# Fitting a minibinder to a bacterial DNA glycosylase

A tyrosine on a surface loop marks the site studied here on a putative bacterial 3-methyladenine DNA glycosylase. Its partner is a helical minibinder of 76 residues.

Target sequence: MLTLPPEFFARPTLEVAPELVGCLMRYRSCLVRIVEVEAYANDEASHGFRRSARSAIMHDSFGHVYVYRSYGVHYCMNFTTDRQNSGAVLIRSAEALEGLGRMRRRRGQVADTALCRGPGNLTCALGVTLELNESMIGDKIEVYRGEATQIACTTRIGISKAKELPWRFFDPSSLCVSGSKALNASAHRIPAGNRFA

Starting binder: DDIIEEFAKKMKGYDPELFKILMKLMKEYPKEMKRMLKGLKDEENYASFAEFFKEMTEDNPGSFANFMKQWEEENQ

Co-folded model of the target and the binder:
């Protein structure tokens, strides 16, 4: 498996996000295939819309892990992007490939296709906490090149502003993608394009 | 209490199926649900919470208790 070079993440967020669909991600003993992501840039739904202590990492870095706690109960894991502008990609869903025993114990015996379906479920399954925040990709979490034959695109889930932007990207053939059937059926297909080789 | 009732009213109109899951979990896990909803009052994005909660409980409502156990262990 070939790791993604740091320059992969230096590119604009909207170029990076769809290309992460199909990539492999390893954290400790767990290996997953990324199937759903969302892009956050300078839009009003982004933490990076205004610079703050929490969002500074989105402005000041690329190729780093950005983890924050939501609602006091779950973590969202992002990869920072874009050398020049605020940006990050939220990892929303994945297919579990290795380490399923650990993921099942953390998730409470759900179907294997649901282990990493949704960003809070994903971080729970992998055991991601704030300890991972600000680490460089390639340090504790590893990301490898992967394949996707189709990429679908819709508006983002669970936001209250900039709701019209079509910045959610997913593999429409995967059973591990979150979102309602209606939203996913409305998806617009985009070319998989040249994978970062 | 007022924040909990306000949230429940918004959720019922927003997603009736999710509202049913919330009511069941409030009955089964009242301490855990109250702690989670207190965390929510520091955030104004109910839509984001609704989607997270739906995703967490979609396959097994008991997933909520496992989440809260993990959080308690990590936060001492």
């Amino acid at each position: 498996m070939l790791t993604l070079p740091p320059e992969f993440f230096a590119r604009p967020t909207l170029e990076v996000a769809p290309e992460l669909v199909g990539c492999l991600m390893r954290y400790r003993s767990c290996l997953v295939r990324i199937v759903e992501v969302e892009a956050y840039a300078n839009d009003e739904a982004s933490h990076g819309f205004r610079r703050s202590a929490r969002s500074a990492i989105m402005h000041d870095s690329f190729g780093h892990v950005y983890v924050y706690r939501s609602y006091g109960v779950h973590y969202c894991m992002n990869f920072t992007t874009d050398r020049q502008n605020s940006g990050a990609v939220l990892i929303r869903s994945a297919e579990a490939l290795e380490g399923l025993g650990r993921m099942r114990r953390r998730r409470g015996q759900v179907a294997d296709t649901a282990l990493c379906r949704g960003p809070g479920n994903l971080t729970c399954a992998l055991g991601v906490t704030l300890e991972l925040n600000e680490s460089m990709i390639g340090d504790k979490i590893e990301v490898y090149r992967g394949e996707a034959t189709q990429i679908a695109c819709t508006t983002r889930i669970g936001i209250s502003k900039a709701k019209e932007l079509p910045w959610r990207f997913f593999d429409p053939s995967s059973l591990c993608v979150s979102g309602s059937k209606a939203l996913n059926a409305s998806a617009h297909r985009i070319p998989a394009g040249n994978r970062f080789a | 209490d007022d924040i909990i009732e306000e949230f429940a009213k918004k959720m019922k109109g927003y997603d009736p199926e999710l509202f049913k899951i919330l009511m069941k979990l409030m009955k089964e896990y009242p301490k855990e649900m109250k702690r989670m909803l207190k965390g929510l009052k520091d955030e104004e994005n109910y839509a984001s919470f609704a989607e997270f909660f739906k995703e967490m409980t979609e396959d097994n409502p008991g997933s909520f208790a496992n989440f809260m156990k993990q959080w308690e262990e990590e936060n001492q």

That tyrosine, target Tyr71, initially meets binder Leu40, Glu43, Ser48 and Phe49, and the binder's fourth and fifth helices supply most of the interface. All mutations are in the binder, and each mutant is built from the running best and compared with it. Every structure and effect described here is computed, not measured.

## 1. Glu43 and Met56

The first mutant has aspartate in place of Glu43, which rests against target Tyr71, and arginine in place of Met56, which grazes target Arg107 and Asn121. Predicted binding is essentially unchanged, and the starting design stays. The binder shifts: Asp43 pairs with target Arg54, while Arg56 hydrogen-bonds to the backbone of target Val73 but approaches the target's like-charged Arg107. Binder Glu55 loses its salt bridge to target Arg92, so gains and losses may cancel.

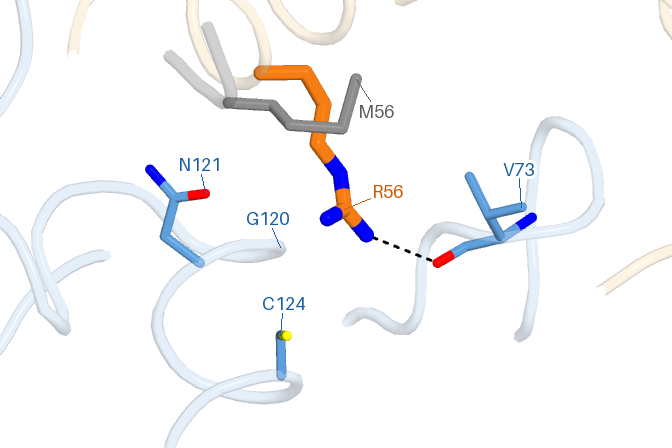
Arginine (orange) in place of Met56 (gray), with target Val73, Gly120, Asn121 and Cys124 (blue). Only one of the repeated predictions is pictured each time, with dashes for its possible hydrogen bonds; a bond that most other predictions lack is treated as absent in the text.

## 2. Gly62

Glutamine goes in place of Gly62, a fifth-helix residue with no lasting target contact. The modelled interface improves greatly, and this mutant becomes the running best. Gln62 makes no lasting contact either, so contacts do not explain the gain. Glutamine favors helices more than glycine does and may steady the fold.

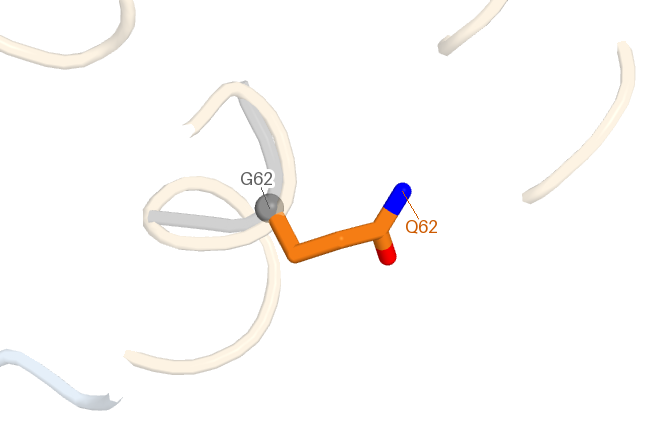
Glutamine in place of Gly62, with no target residue close enough to draw.

## 3. Gly39 and Ser63

This mutant combines asparagine in place of Gly39, which brushes target Tyr71, with proline in place of Ser63, which brushes target Arg107 and Val110. The pair is predicted to impair binding severely and is dropped. No reliable pose emerges. Proline may distort the fifth helix, or asparagine may crowd the tyrosine.

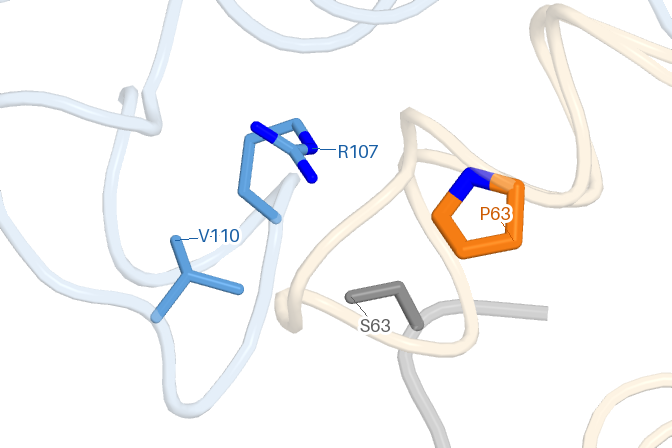
Proline in place of Ser63, overlaid on the earlier pose, with target Arg107 and Val110.

## 4. Glu58 and Asn66

Aspartate goes in place of Glu58, which forms a salt bridge with target Arg117, and serine in place of Asn66, which hydrogen-bonds to the backbone of target Arg107. Predicted binding is sharply reduced, and neither is kept. The binder's placement becomes uncertain. The shorter side chains may fail to reach their partners, though either mutation could be responsible.

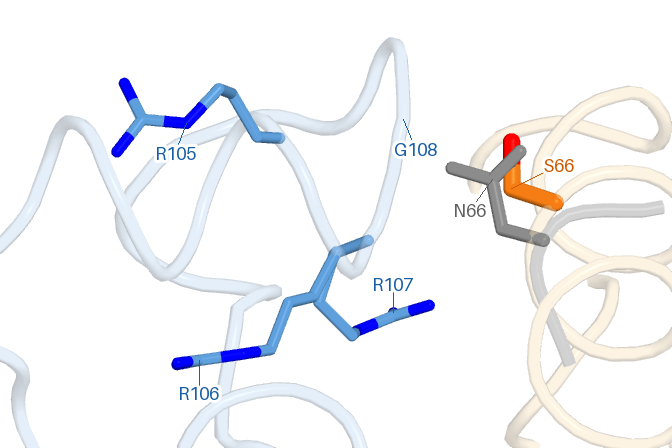
Serine in place of Asn66, with target Arg105, Arg106, Arg107 and Gly108.

## 5. Arg35 and Asn45

Lysine goes in place of Arg35, which has no steady target partner, and aspartate in place of Asn45, which lies against target Tyr71. Together they are predicted to stabilize the complex greatly, and both join Gln62 in the running best. Asp45 still meets the tyrosine, while binder Ser48 gains packing and a backbone hydrogen bond with it. Closer seating there may explain the gain, but neither mutation can be credited alone.

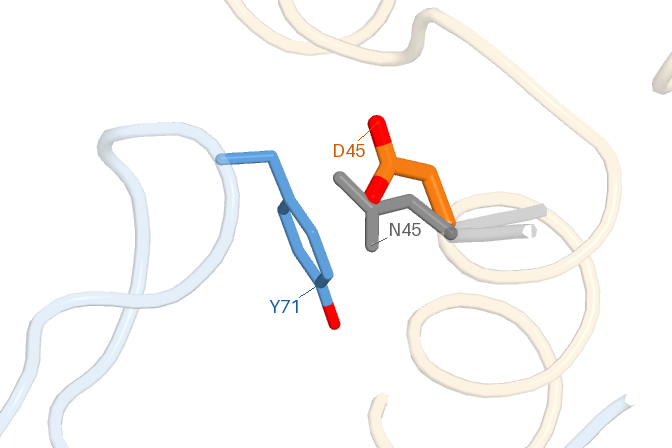
Aspartate in place of Asn45, with target Tyr71.

## 6. Glu44

Here arginine stands in place of Glu44, which leans on target Ile159 and hydrogen-bonds to the backbone and side chain of target Ser160. The mutation is computed to be highly unfavorable and is discarded. No dependable arrangement is found, plausibly because arginine cannot accept hydrogen bonds from this loop as a carboxylate does.

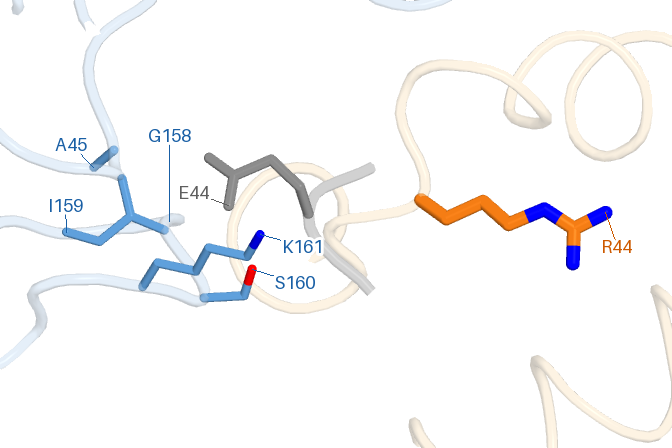
Arginine in place of Glu44, overlaid on the earlier pose, with target Ile159, Ser160 and Lys161.

## 7. Glu43

Arginine goes in place of Glu43, which now only skims target Ser160. The modelled interface deteriorates markedly, so glutamate stays. Arg43 finds no steady partner, and binder Ser48 and Phe49 lose backbone hydrogen bonds to target Tyr71, despite new contacts elsewhere. Since aspartate is tolerated in the first mutant, positive charge or added length may be what unsettles this region.

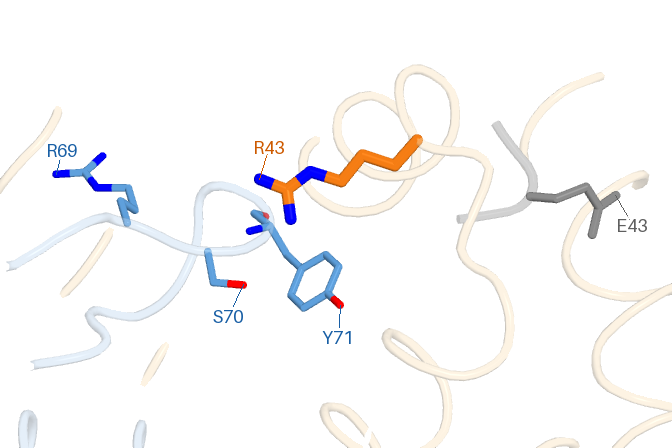
Arginine in place of Glu43, with the old binder overlaid on the new pose beside target Arg69, Ser70 and Tyr71.

## 8. Ile4 and Lys34

This mutant carries valine in place of Ile4 and glutamate in place of Lys34, neither of which steadily touches the target. Predicted binding is about the same, and the running best stands. The new residues also lack steady contacts, which probably explains the indifference.

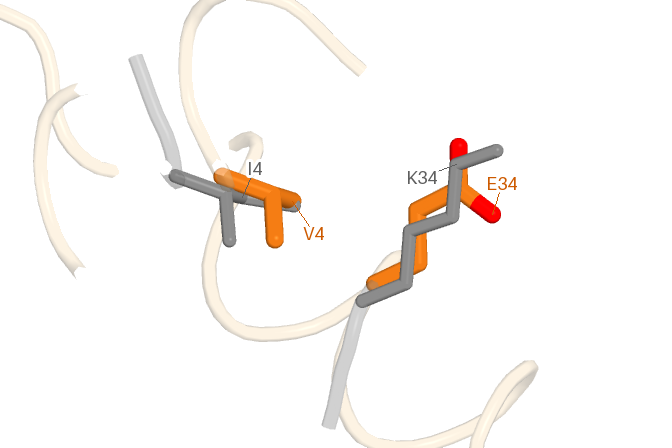
Valine in place of Ile4 and glutamate in place of Lys34, with no target residue close enough to draw.

## 9. Asn60

Glutamate goes in place of Asn60, a loop residue hydrogen-bonded to the backbone of target Gln109. This is predicted to impair binding and is not retained. Glu60 merely grazes target Gln109 and Val110, and some contacts with target Tyr71 and Val73 lapse. The backbone likely needs a hydrogen-bond donor, which the amide supplies and the carboxylate lacks.

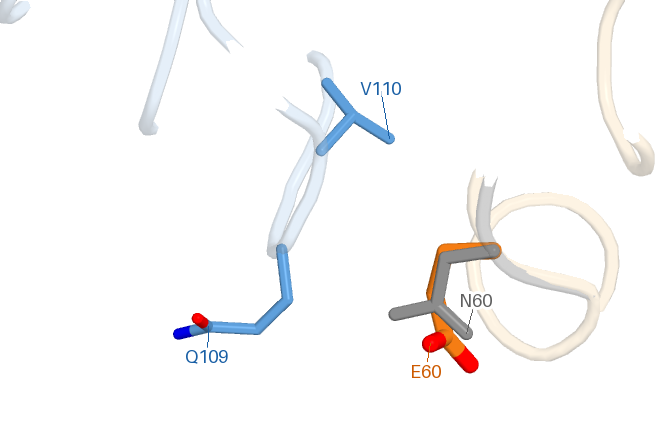
Glutamate in place of Asn60, with target Gln109 and Val110.

## 10. Glu51

Asparagine stands in place of Glu51, which pairs with target Arg92 and rests on target Ile157. The mutation leaves predicted binding effectively unchanged and is not adopted. Asn51 keeps the isoleucine contact but loses the salt bridge, which may be dispensable because binder Glu55 also engages that arginine.

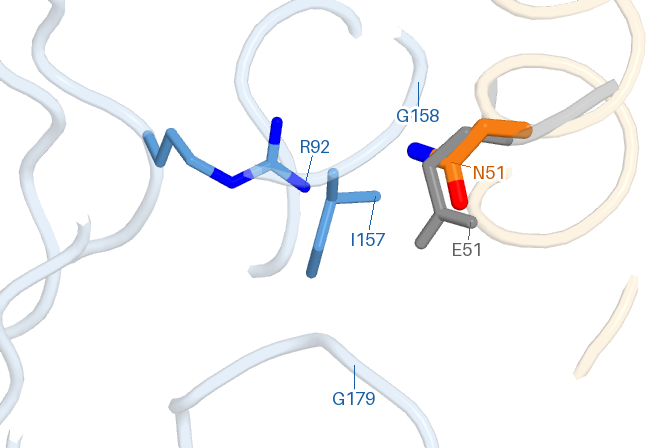
Asparagine in place of Glu51, with target Arg92, Ile157, Gly158 and Gly179.

## 11. Ser48

Valine goes in place of Ser48, which nestles against target Tyr71, hydrogen-bonds to it through side chain and backbone, and shares a backbone hydrogen bond with target Gly158. It is predicted to destabilize the complex severely, and serine stays. The mutant has no well-defined pose. Valine lacks the hydroxyl, and its branched side chain may fit poorly between the two target loops.

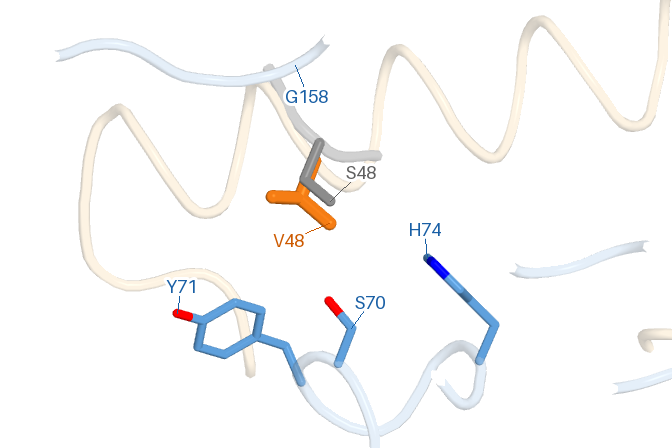
Valine in place of Ser48, with target Ser70, Tyr71, His74 and Gly158.

## 12. Gly39 and Ser48

Asparagine in place of Gly39, at the edge of target Tyr71, accompanies glycine in place of Ser48, which links target Tyr71 and Gly158. Predicted binding is greatly reduced, and both are discarded. Asn39 lies against the tyrosine and bonds to its backbone. Gly48 keeps the backbone bonds but loses serine's packing and side-chain bond. A need for the hydroxyl would fit both glycine and valine, although Asn39 may share the blame.

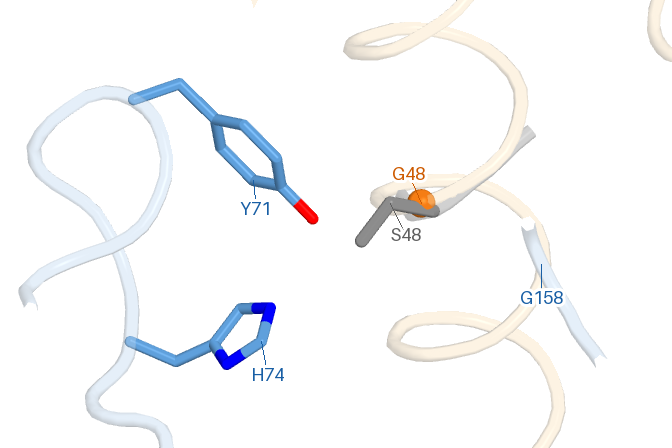
Glycine in place of Ser48, with target Tyr71, His74 and Gly158.

## 13. Phe19 and Ser63

Leucine goes in place of Phe19, which has no lasting target contact, and proline in place of Ser63, which skims target Arg107 and Val110. The combination is computed to be strongly unfavorable and is dropped. Leu19 gains no partner. Pro63 presses on target Val110, while binder Asp59 loses its hold on target Val110, Ala111 and Ala114. Proline may displace that loop, though Leu19 could also disturb the fold.

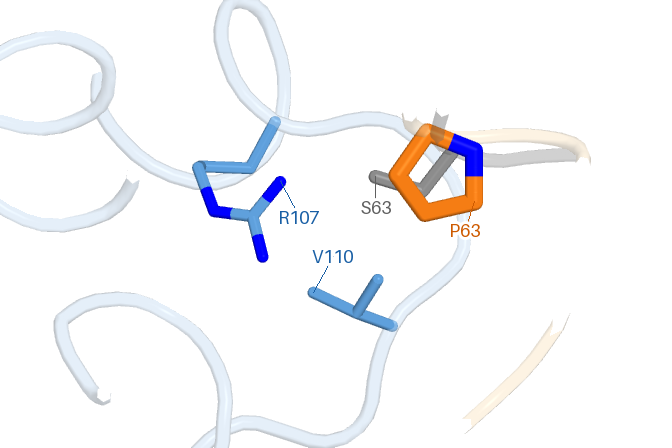
Proline in place of Ser63, with target Arg107 and Val110.

## 14. Glu55

Glutamine stands in place of Glu55, which pairs with target Arg92, lies against target Gly118 and Ser178, and bonds through its backbone to target Asn121. The modelled interface deteriorates sharply, so glutamate remains. Gln55 keeps the Asn121 and Ser178 contacts but loses the salt bridge, and binder Ser48 loses hydrogen bonds to target Tyr71 and Gly158. Because the two side chains are similar in size, charge is the likely requirement.

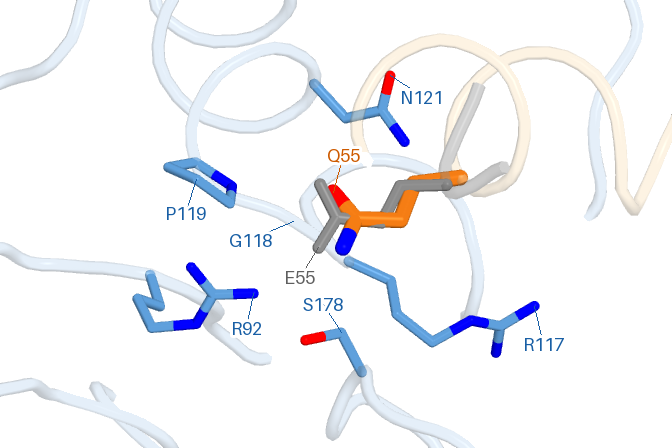
Glutamine in place of Glu55, with target Arg92, Gly118, Asn121 and Ser178.

## 15. Met36

Glutamine goes in place of Met36, which reaches from the third helix to target Val73. The mutation is predicted to impair binding greatly and is rejected. No trustworthy pose results. A polar amide is probably a poor substitute for methionine against a nonpolar valine.

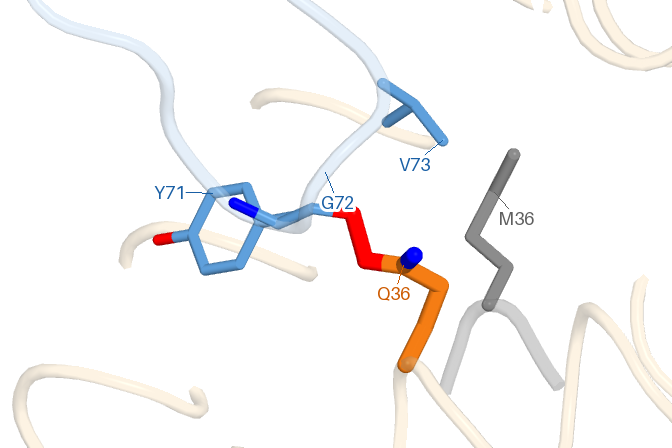
Glutamine in place of Met36, with target Tyr71, Gly72 and Val73.

## 16. Ser63 and Asn66

This mutant has proline in place of Ser63, which grazes target Arg107 and Val110, and isoleucine in place of Asn66, now in slight contact with target Arg106 to Gly108. Predicted binding is much reduced, and neither is kept. Neither new residue holds the target, and binder Ser48 and Glu55 lose contacts, although binder Asp59 gains a salt bridge to target Arg117. Pro63 recurs in three poor mutants and is the likelier cause, but is never tested alone.

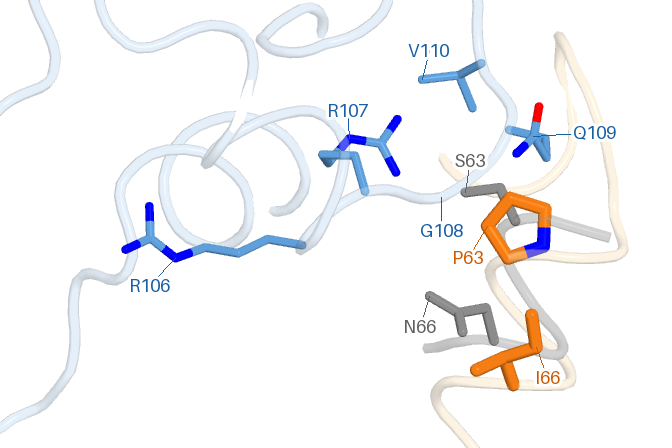
Proline in place of Ser63 and isoleucine in place of Asn66, with target Arg106 to Val110.

## What the target wants from a binder

The best design overall is mutant 5, which carries Lys35, Asp45 and Gln62. Its predicted binding is greatly improved over the start, and its interface is modelled with confidence.

Final binder: DDIIEEFAKKMKGYDPELFKILMKLMKEYPKEMKKMLKGLKDEEDYASFAEFFKEMTEDNPQSFANFMKQWEEENQ

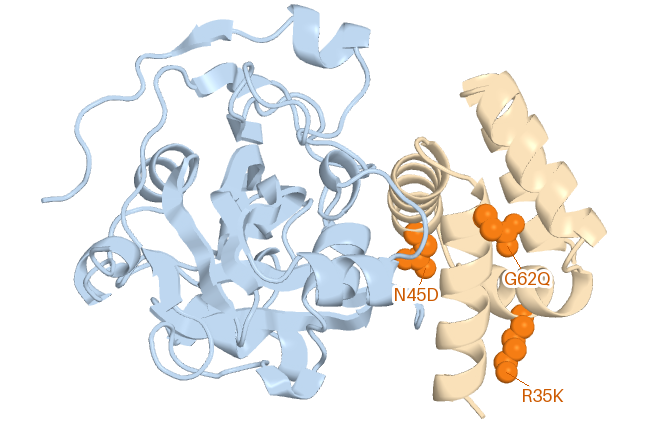
The final complex, with the target pale blue, the binder pale orange and the mutated side chains as orange spheres.

The predictions favor an interface carried by the binder's fourth helix. They prefer serine at position 48, between target Tyr71 and Gly158, and glutamates at 44 and 55, facing target Ser160 and Arg92 respectively. The charge at 51 appears optional. Target Val73 favors nonpolar cover from binder Met36; the binder's Phe52, Phe67 and Trp71 also surround it but are untested.

Position 60 appears to need a hydrogen-bond donor, and 62 favors glutamine over glycine. The evidence for adopting Lys35 with Asp45, and for keeping Glu58 with Asn66, comes only from pairs. The predictions argue against arginine at 43 or 44, removing the hydroxyl at 48 or the charge at 55, a polar amide at 36 and, less certainly, proline at 63 or asparagine at 39.